Nanobody design against the ribonuclease VapC

The target is an archaeal VapC, a ribonuclease of a family known from toxin-antitoxin systems. The site combines two helix ends with the loops and strands that follow them, offering both exposed backbone and hydrophobic side chains.

Target sequence: MVYVEGLRGLCLDTDILVDYLRGPSEVVMSLFRLALDKDVMLSTTVINAFEVWLGVFLAPEPDRISKPTEEFLNSLVILDLDYEAAKEAGRLMATLRRKGTVIDVRDLLAGCIAKRYGLPMVTRNLRHYLRIDGLRVLPPEVALESLEKL

Starting nanobody (VHH) sequence: QVQLVETGGGLVQAGGSLRLSCAASGSPLSIYAMGWFRQAPGKEREFVATIGRRGGWTYYADSVKGRFTISRDNGKNMVYLQMHSLKPEDTAIYYCAANAKYFNLRPENADYWGQGTQVTVSS

Here is the predicted structure of the unmutated complex.
């Protein structure tokens, strides 16, 4: 297997983060382990971090799960919403609204952040992101297969 | 346990360049993600750059993108920060840091620190 030089990273959607936190599926556990072994950047967006923390604070025992959640998120690169990503998200939202298309603003913002950094979004909710041109969207099984080839 | 020692700091004119080095002993650097942080007088220590264990990825603070380059040579147990187009605002003590666990490197979660090297950029 021949490795070609370049930036290598993945952006994890909220559903993947939640999968990990609640007892990871085999695919998600393997994805994290192999990304570490292959020196691939694991990241998420501040929008996804917001969603995870919202879930924590709505849970019956938020104090019990806050520390493990913070430790997990601190293990990832957390991508900010910069001015250029916000501008692109505004442009795309306007285009979609003119077509009568409904898109969740959180998905749009998270997707535009991942696109800004040139990272594929890893998610089981592929159709949430299909309307964002130039964003690669991968189910976790496909992301794992890609890491295995490195 | 790893010990980190930074070198290469000094006084430089605005627009100039410096290369910082971080030498590691006691443990192979290949098991750590590495980073550079800096602290100006009276300010909090701030993130500058981080690099994956084998150099497979890098991540930079917005304030240094395009001007600074982090690199590593695991065979020599060294990490570098090449700085170009230096500004007076870059004046700080620069610290090398190591983290064995994860990618999100912050002052509060780095496992090991160097003692720092002073960079002073005159206008």
């Amino acid at each position: 297997m021949v490795y070609v030089e370049g930036l290598r990273g993945l952006c994890l959607d909220t559903d993947i983060l939640v999968d990990y936190l609640r007892g990871p599926s085999e695919v998600v556990m393997s994805l994290f382990r192999l990304a570490l072994d292959k020196d691939v950047m694991l990241s998420t967006t501040v929008i996804n971090a917001f969603e995870v923390w919202l879930g924590v604070f709505l849970a019956p025992e938020p104090d019990r799960i806050s520390k493990p959640t913070e430790e997990f998120l601190n293990s990832l690169v957390i991508l900010d919403l910069d001015y250029e990503a916000a501008k692109e998200a505004g442009r795309l939202m306007a285009t979609l609204r003119r077509k009568g298309t409904v898109i969740d603003v959180r998905d749009l913002l998270a997707g535009c952040i991942a696109k800004r950094y040139g990272l594929p979004m890893v998610t089981r909710n592929l159709r949430h992101y299909l309307r964002i041109d130039g964003l690669r969207v991968l189910p976790p099984e496909v992301a794992l297969e890609s890491l295995e080839k490195l | 346990q790893v010990q980190l020692v930074e070198t290469g700091g000094g006084l430089v004119q605005a627009g100039g360049s410096l290369r910082l080095s971080c030498a590691a002993s006691g443990s192979p650097l290949s098991i750590y993600a590495m980073g550079w942080f800096r602290q100006a007088p009276g300010k909090e220590r701030e993130f500058v750059a981080t690099i994956g264990r084998r150099g497979g990825w890098t991540y930079y603070a917005d304030s240094v993108k395009g001007r600074f380059t982090i690199s590593r040579d695991n065979g020599k147990n060294m990490v570098y920060l090449q700085m170009h187009s230096l500004k007076p605002e870059d004046t700080a003590i620069y610290y090398c840091a190591a983290n064995a666990k994860y990618f999100n490197l912050r002052p509060e979660n780095a496992d090991y620190w160097g003692q720092g090297t002073q960079v002073t950029v005159s206008s």

Numbering runs sequentially along each chain and follows no antibody scheme. At the start, the binder's CDR2 loop gathers around target Asp39, while its CDR3 loop lies along target Asn74 to Val77 and reaches Leu36 and Leu42. All structures and outcomes here come from computational prediction, and real binding may differ. Each step mutates the incumbent, the best design so far, and is judged against it.

Step 1. Binder glycine 55, whose backbone hydrogen-bonds to target Asp39, goes to methionine. Predicted binding is greatly reduced, and the starting design stays. The variant has no reliable placement on the target. The loop may need glycine's small size or backbone freedom to fit around Asp39.

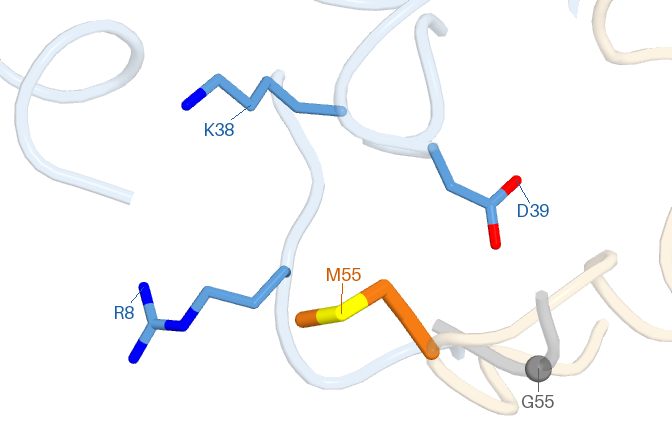
Glycine 55 to methionine near target Arg8, Lys38 and Asp39, with the old residue in gray, the new in orange and the target's in blue. Each close-up shows one of several predicted models, with close polar atoms joined by dashes; the text goes by what most predictions agree on, which may be fewer bonds.

Step 2. The mutation is glycine 56 to arginine, at another backbone contact with target Asp39. It is predicted to strengthen binding and is carried forward. Arg56 keeps that bond, packs against Asp39 and adds hydrogen bonds to target Arg8 and the backbone of Leu7 and Lys38. Binder Glu108 also gains a bond to target Asn74. Arginine's reach and hydrogen-bond donors probably suit the exposed loop backbone.

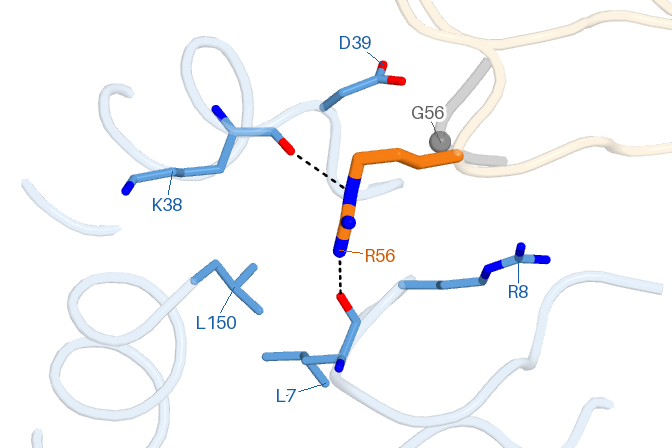
Glycine 56 to arginine, with target Leu7, Arg8, Lys38 and Asp39.

Step 3. Four mutations come together: glycine 52 to glutamate, arginine 56 to lysine, tyrosine 102 to phenylalanine and asparagine 104 to serine. Gly52 grazes target Asp39, Arg56 bridges the loops around it, and the other two cover target Ser75 to Val77. The set is predicted to be very harmful and is dropped. No dependable complex emerges. Glutamate could repel Asp39, but its share of the loss is unknown.

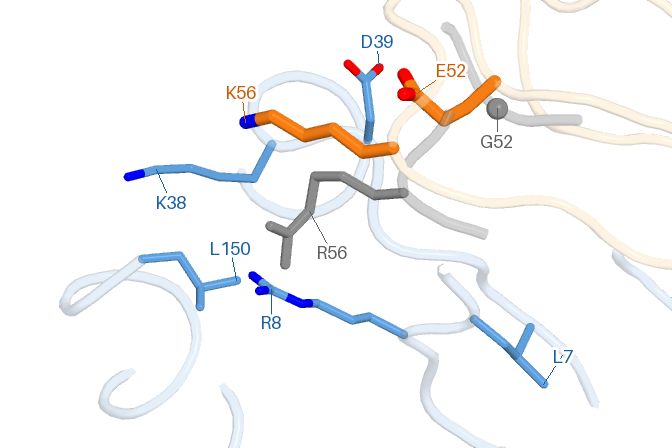
Arginine 56 to lysine and glycine 52 to glutamate, with target Leu7, Arg8, Lys38 and Asp39.

Step 4. Arginine 53, which rests on target Leu36 and bonds through its backbone to Asp39, goes to tyrosine. Predicted binding is reduced, so arginine stays. Tyr53 keeps these contacts and adds bonds to the backbone of target Leu36 and Asp37, but binder Phe103 and Asn104 lose their backbone pairing with target Ser75. The local gain may come at the expense of CDR3's seating.

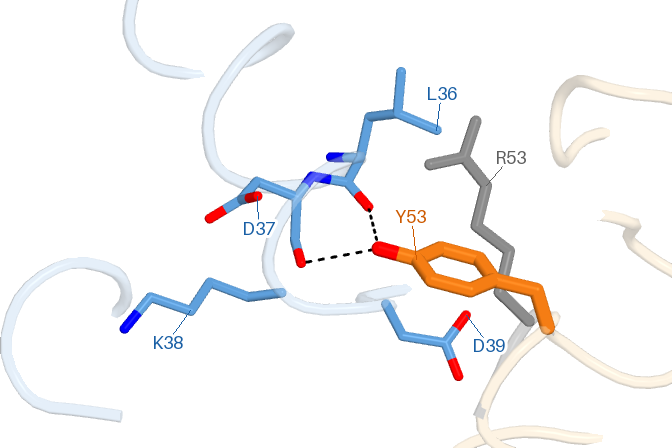
Arginine 53 to tyrosine, beside target Leu36 to Asp39.

Step 5. This step changes arginine 53 to glutamate, glycine 55 to asparagine, threonine 58 to valine and arginine 106 to asparagine. Arg53 touches target Leu36 and, like Gly55, Asp39. Arg106 holds target Asn74, while Thr58 has no stable partner. The combination is predicted to weaken binding severely and is discarded. Its position on the target is uncertain. Lost positive charge and the replacement of Gly55 are both plausible causes.

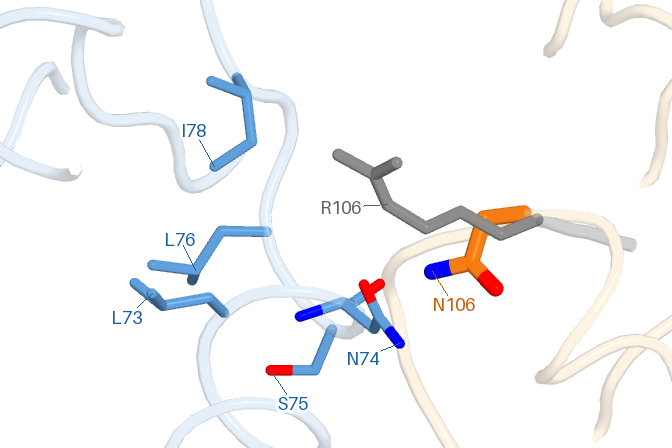
Arginine 106 to asparagine, with the variant laid onto the earlier design's pose near target Asn74, Ser75 and Leu76.

Step 6. Tyrosine 102, lying against target Ser75, goes to serine. Predicted binding is improved, and this becomes the incumbent. Ser102 still meets Ser75. Binder Arg106 gains a bond to the backbone of target Leu76 as Asn104 lets go of that residue, and binder Glu108 loses target Asn74. The ring seems dispensable, though these exchanges do not clearly explain the gain.

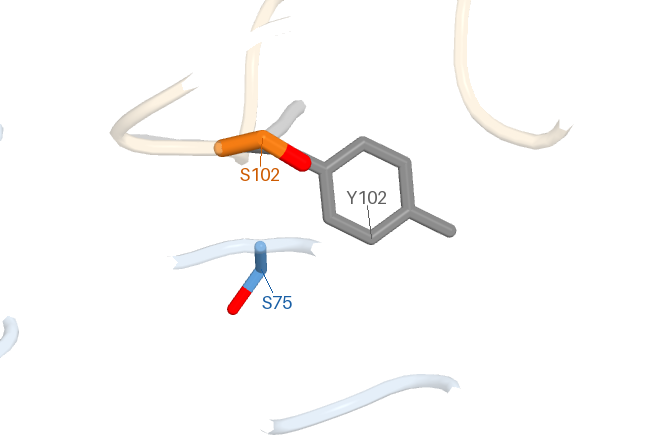
Tyrosine 102 to serine, beside target Ser75.

Step 7. Tyrosine 59 sits on target Val77 and is mutated to methionine. The change is predicted to be harmful and is not kept. Met59 touches target Met41 as well as Val77, and CDR3 gains contacts, but binder Arg56 loses its bond to target Leu7. A rigid ring may position CDR2 better than a flexible chain does.

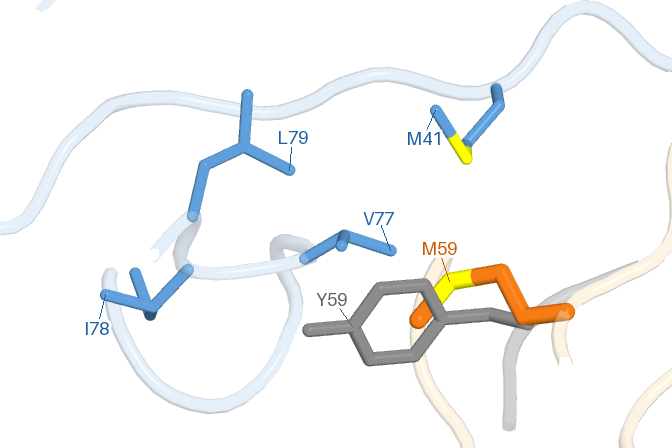
Tyrosine 59 to methionine, with target Met41, Val77 and Leu79.

Step 8. The mutations are arginine 56 to asparagine, alanine 100 to leucine, serine 102 to aspartate and arginine 106 to lysine. On the target, Arg56 bonds to Leu7, Lys38 and Asp39, Ala100 brushes Leu36, Ser102 meets Ser75, and Arg106 engages Asn74 and Leu76. Predicted binding is sharply reduced, and the incumbent stands. No trustworthy arrangement is found. Losing both arginines' backbone bonds could matter, but no mutation is isolated.

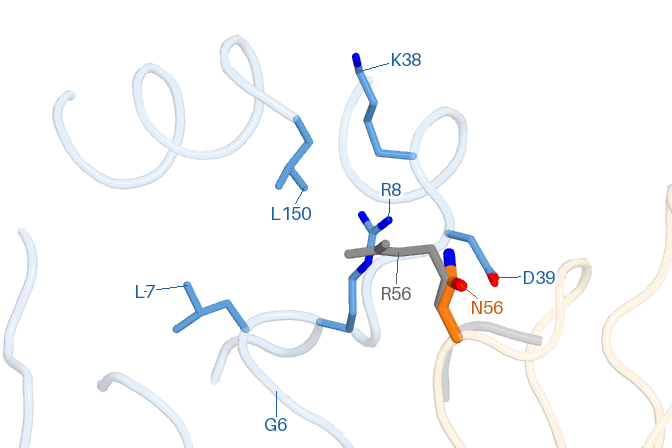
Arginine 56 to asparagine, with target Leu7, Arg8, Lys38 and Asp39.

Step 9. Phenylalanine 103 goes to methionine. The ring lies among target Phe32, Ala35, Leu36, Leu42 and Leu76, and its backbone pairs with Ser75. The mutation is predicted to weaken binding, so phenylalanine remains. Met103 preserves the backbone bond but packs only against Leu36, suggesting that a slender chain underfills this hydrophobic patch.

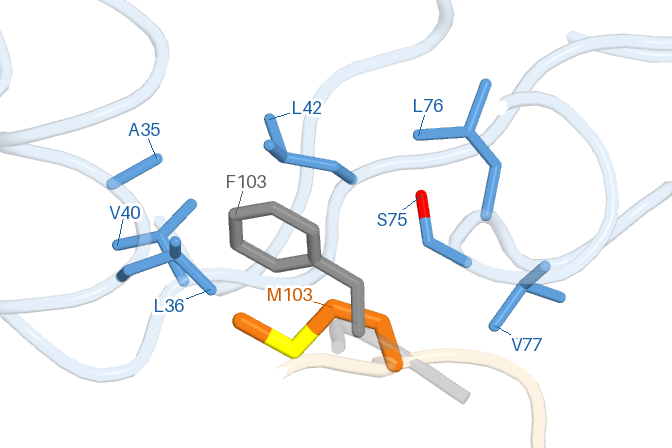
Phenylalanine 103 to methionine, with target Ala35, Leu36, Leu42 and Leu76.

Step 10. Asparagine 104, which pairs with the backbone of target Ser75 and touches Val77, goes to glutamine. This is predicted to be helpful and joins the incumbent. Gln104 adds packing against target Leu76. Binder Phe103 now reaches target Met41, and binder Arg106 and Glu108 bond to target Asn74. The extra methylene may let CDR3 settle more closely along this stretch.

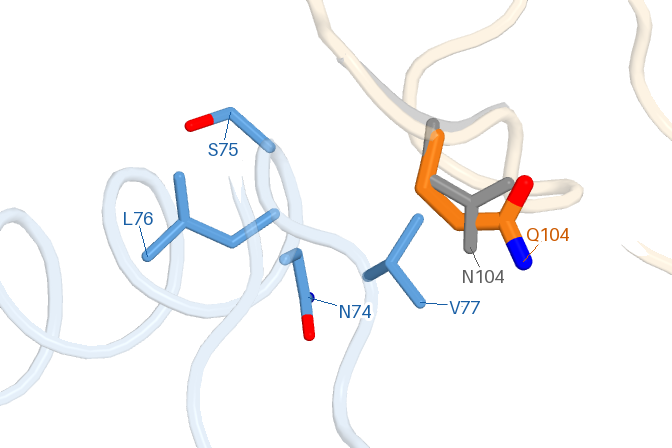
Asparagine 104 to glutamine, along target Asn74 to Val77.

Step 11. Tyrosine 59, now against target Val77 and Leu79, goes to leucine. Predicted binding is reduced, and tyrosine is retained. Leu59 keeps Val77 but trades Leu79 for target Val4 and Met41, while binder Arg56 loses side-chain bonds to the backbone of target Leu7 and Asp39. As with methionine, a nonaromatic replacement appears to disturb CDR2.

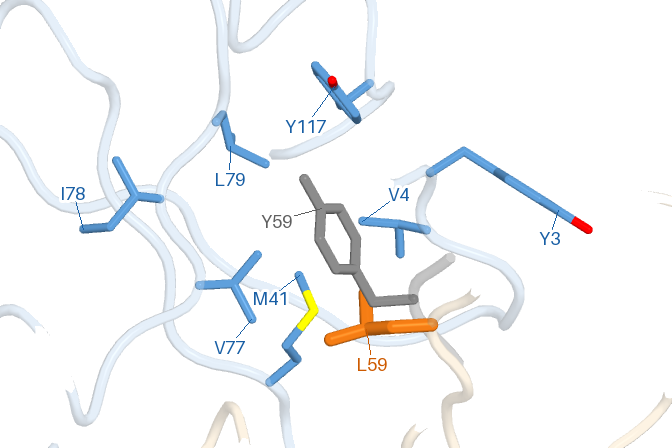
Tyrosine 59 to leucine, with target Val4, Met41, Val77 and Leu79.

Step 12. Alanine 100, in marginal contact with target Leu36, goes to serine. The mutation is predicted to be harmless, with no clear gain, and the incumbent stays. Ser100 is just as peripheral, which probably explains why its hydroxyl matters little.

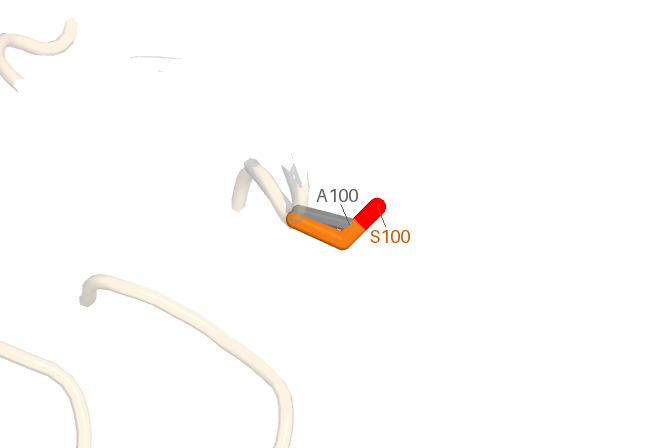
Alanine 100 to serine, with no target residue near enough to draw.

Step 13. This step combines alanine 33 to leucine in CDR1 with alanine 100 to serine, proline 107 to valine and glutamate 108 to serine. Glu108 bonds to target Asn74, Ala100 skims target Leu36, and the others make no lasting contact. Predicted binding is improved, and all four are carried forward. Ser108 only grazes Asn74, the rest gain no partners, and binder Phe103 loses target Met41. The contacts do not explain the improvement.

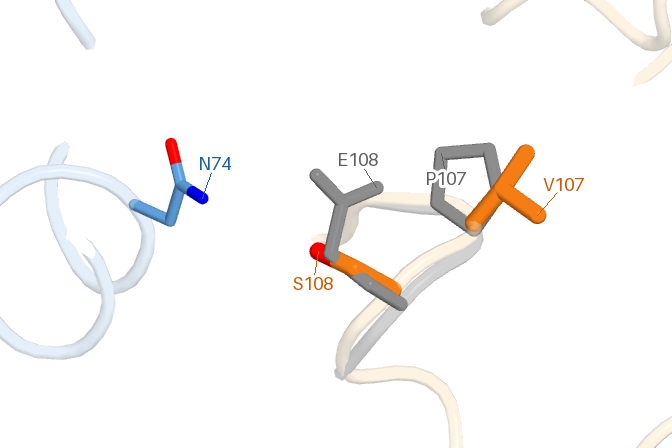
Glutamate 108 to serine and proline 107 to valine, near target Asn74.

Step 14. The changes are glycine 52 to tyrosine, glycine 55 to glutamine, tryptophan 57 to isoleucine and glutamine 104 to phenylalanine. Both glycines adjoin target Asp39. Trp57 bonds to it and covers target Val40, Met41 and Val77, while Gln104 follows target Ser75 to Val77. The set is predicted to weaken binding greatly and is dropped. Tyr52 and Gln55 add contacts, and binder Arg53 forms a salt bridge with Asp39 but leaves target Leu36. Ile57 touches only target Leu7, and Phe104 gives up target Leu76. Losing tryptophan's broad coverage is one possible cause among several.

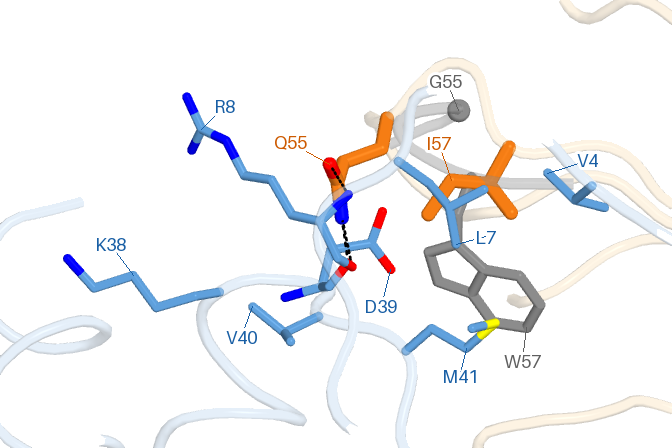
Tryptophan 57 to isoleucine and glycine 55 to glutamine, with target Leu7, Arg8, Asp39, Val40 and Met41.

Step 15. Here tyrosine 59 goes to asparagine, phenylalanine 103 to tryptophan, arginine 106 to isoleucine and serine 108 to asparagine. On the target, Tyr59 covers Val77 and Leu79, Phe103 fills the patch around Leu42, Arg106 bonds to Asn74 and Leu76, and Ser108 brushes Asn74. Together they are predicted to be harmful, and none is kept. Trp103 packs more widely and bonds to the backbone of target Val40, but Asn59 scarcely reaches Val77 and Ile106 lacks arginine's bonds. Those losses may outweigh any benefit from the larger ring.

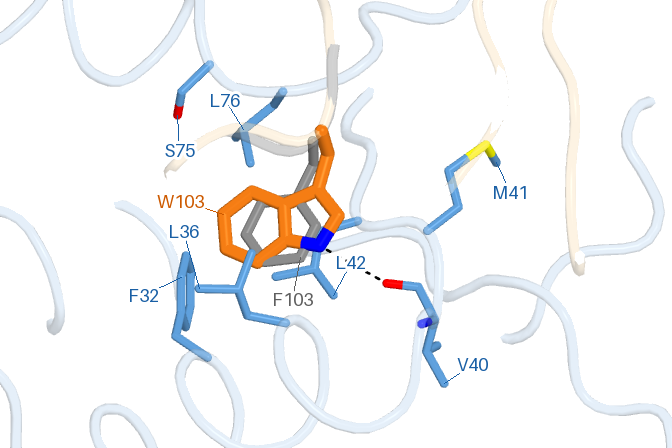
Phenylalanine 103 to tryptophan, with target Phe32, Leu36, Val40, Leu42 and Leu76.

Step 16. Serine 108, at the fringe of target Asn74, goes to glycine. Predicted binding is essentially unchanged, so serine stays. Gly108 has no persistent contact, suggesting that the serine side chain contributes little directly.

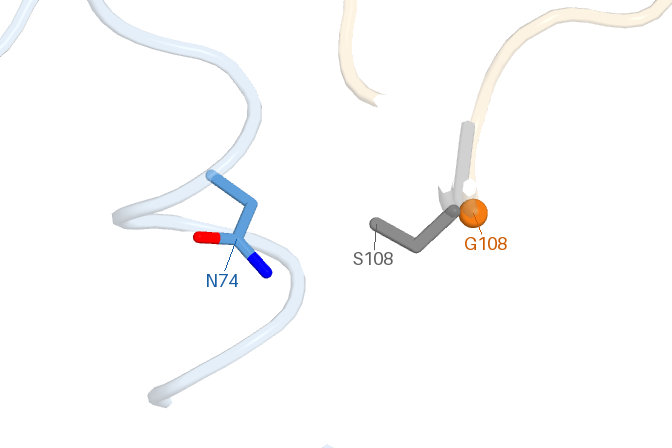
Serine 108 to glycine, near target Asn74.

Step 17. Asparagine 109, hydrogen-bonded to the backbone of target Asn74, goes to arginine. This is predicted to weaken binding, and the incumbent holds. Arg109 bonds instead to the backbone of target Glu71 and lies against Asn74 and Ser75. Binder Arg53 gains a bond to target Leu36, while binder Tyr59 loses target Leu79. The shorter amide may fit the local spacing better.

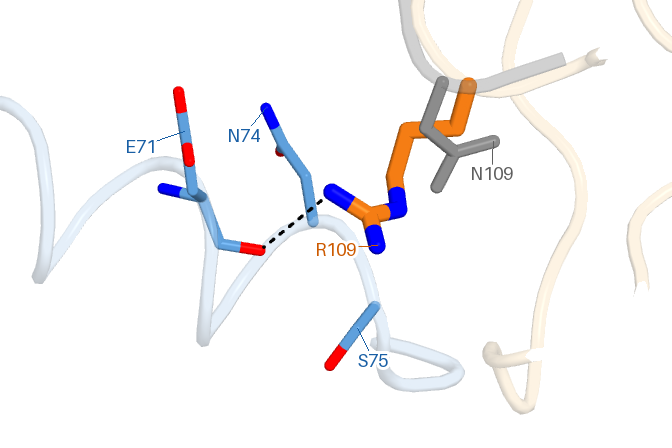
Asparagine 109 to arginine, with target Glu71, Asn74 and Ser75.

Step 18. Serine 102, resting on target Ser75, goes to alanine. The mutation is predicted to be harmless but offers no advantage and is not adopted. Ala102 keeps the contact, so the hydroxyl seems unnecessary. Binder Tyr59 loses target Leu79 here too, suggesting that this contact alone is not decisive.

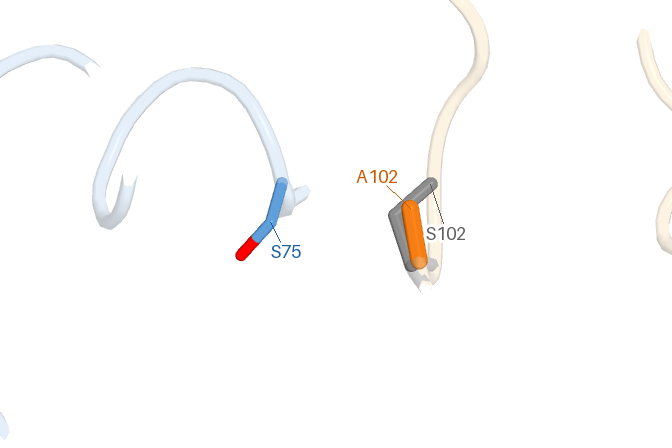
Serine 102 to alanine, beside target Ser75.

The best design is the incumbent from step 13, whose predicted binding is greatly improved over the start. It carries glycine 56 to arginine, tyrosine 102 to serine and asparagine 104 to glutamine, plus the joint set of alanine 33 to leucine, alanine 100 to serine, proline 107 to valine and glutamate 108 to serine. Its interface is modelled with confidence.

Final sequence: QVQLVETGGGLVQAGGSLRLSCAASGSPLSIYLMGWFRQAPGKEREFVATIGRRGRWTYYADSVKGRFTISRDNGKNMVYLQMHSLKPEDTAIYYCAANSKSFQLRVSNADYWGQGTQVTVSS

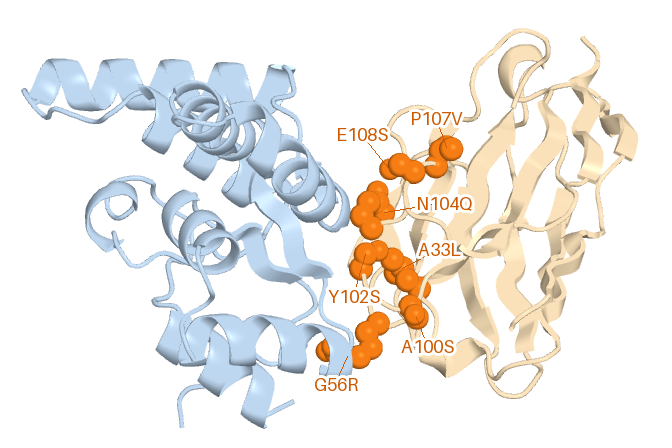
The whole final complex, with the target in pale blue, the binder in pale orange and side chains that differ from the start as orange spheres.

The predictions favor a binder that hydrogen-bonds to this target's exposed backbone and covers the neighboring hydrophobic surface with aromatic rings. In CDR2, that means a backbone wrapped around target Asp39 from position 53 to 56, with glycine at 55 and arginine at 56 reaching target Leu7 and Lys38. Tyrosine at 59 suits target Val77. Tryptophan at 57 spans target Asp39 to Met41, though it is never tested alone.

In CDR3, the predictions favor a small residue at 102, phenylalanine at 103 among target Leu36, Leu42 and Leu76, and glutamine at 104, with the latter two pairing with the backbone of target Ser75. Asparagine at 109 and arginine at 106 bond to the backbone around target Asn74, although the arginine is only replaced alongside other mutations. Positions 100 and 108 tolerate the small residues tried.

The predictions disfavor bulk at 55, tyrosine at 53, arginine at 109, nonaromatic replacements at 59 or 103, and combinations that remove interface arginines. Added contacts are no assurance of better predicted binding, especially when existing backbone hydrogen bonds are lost in exchange.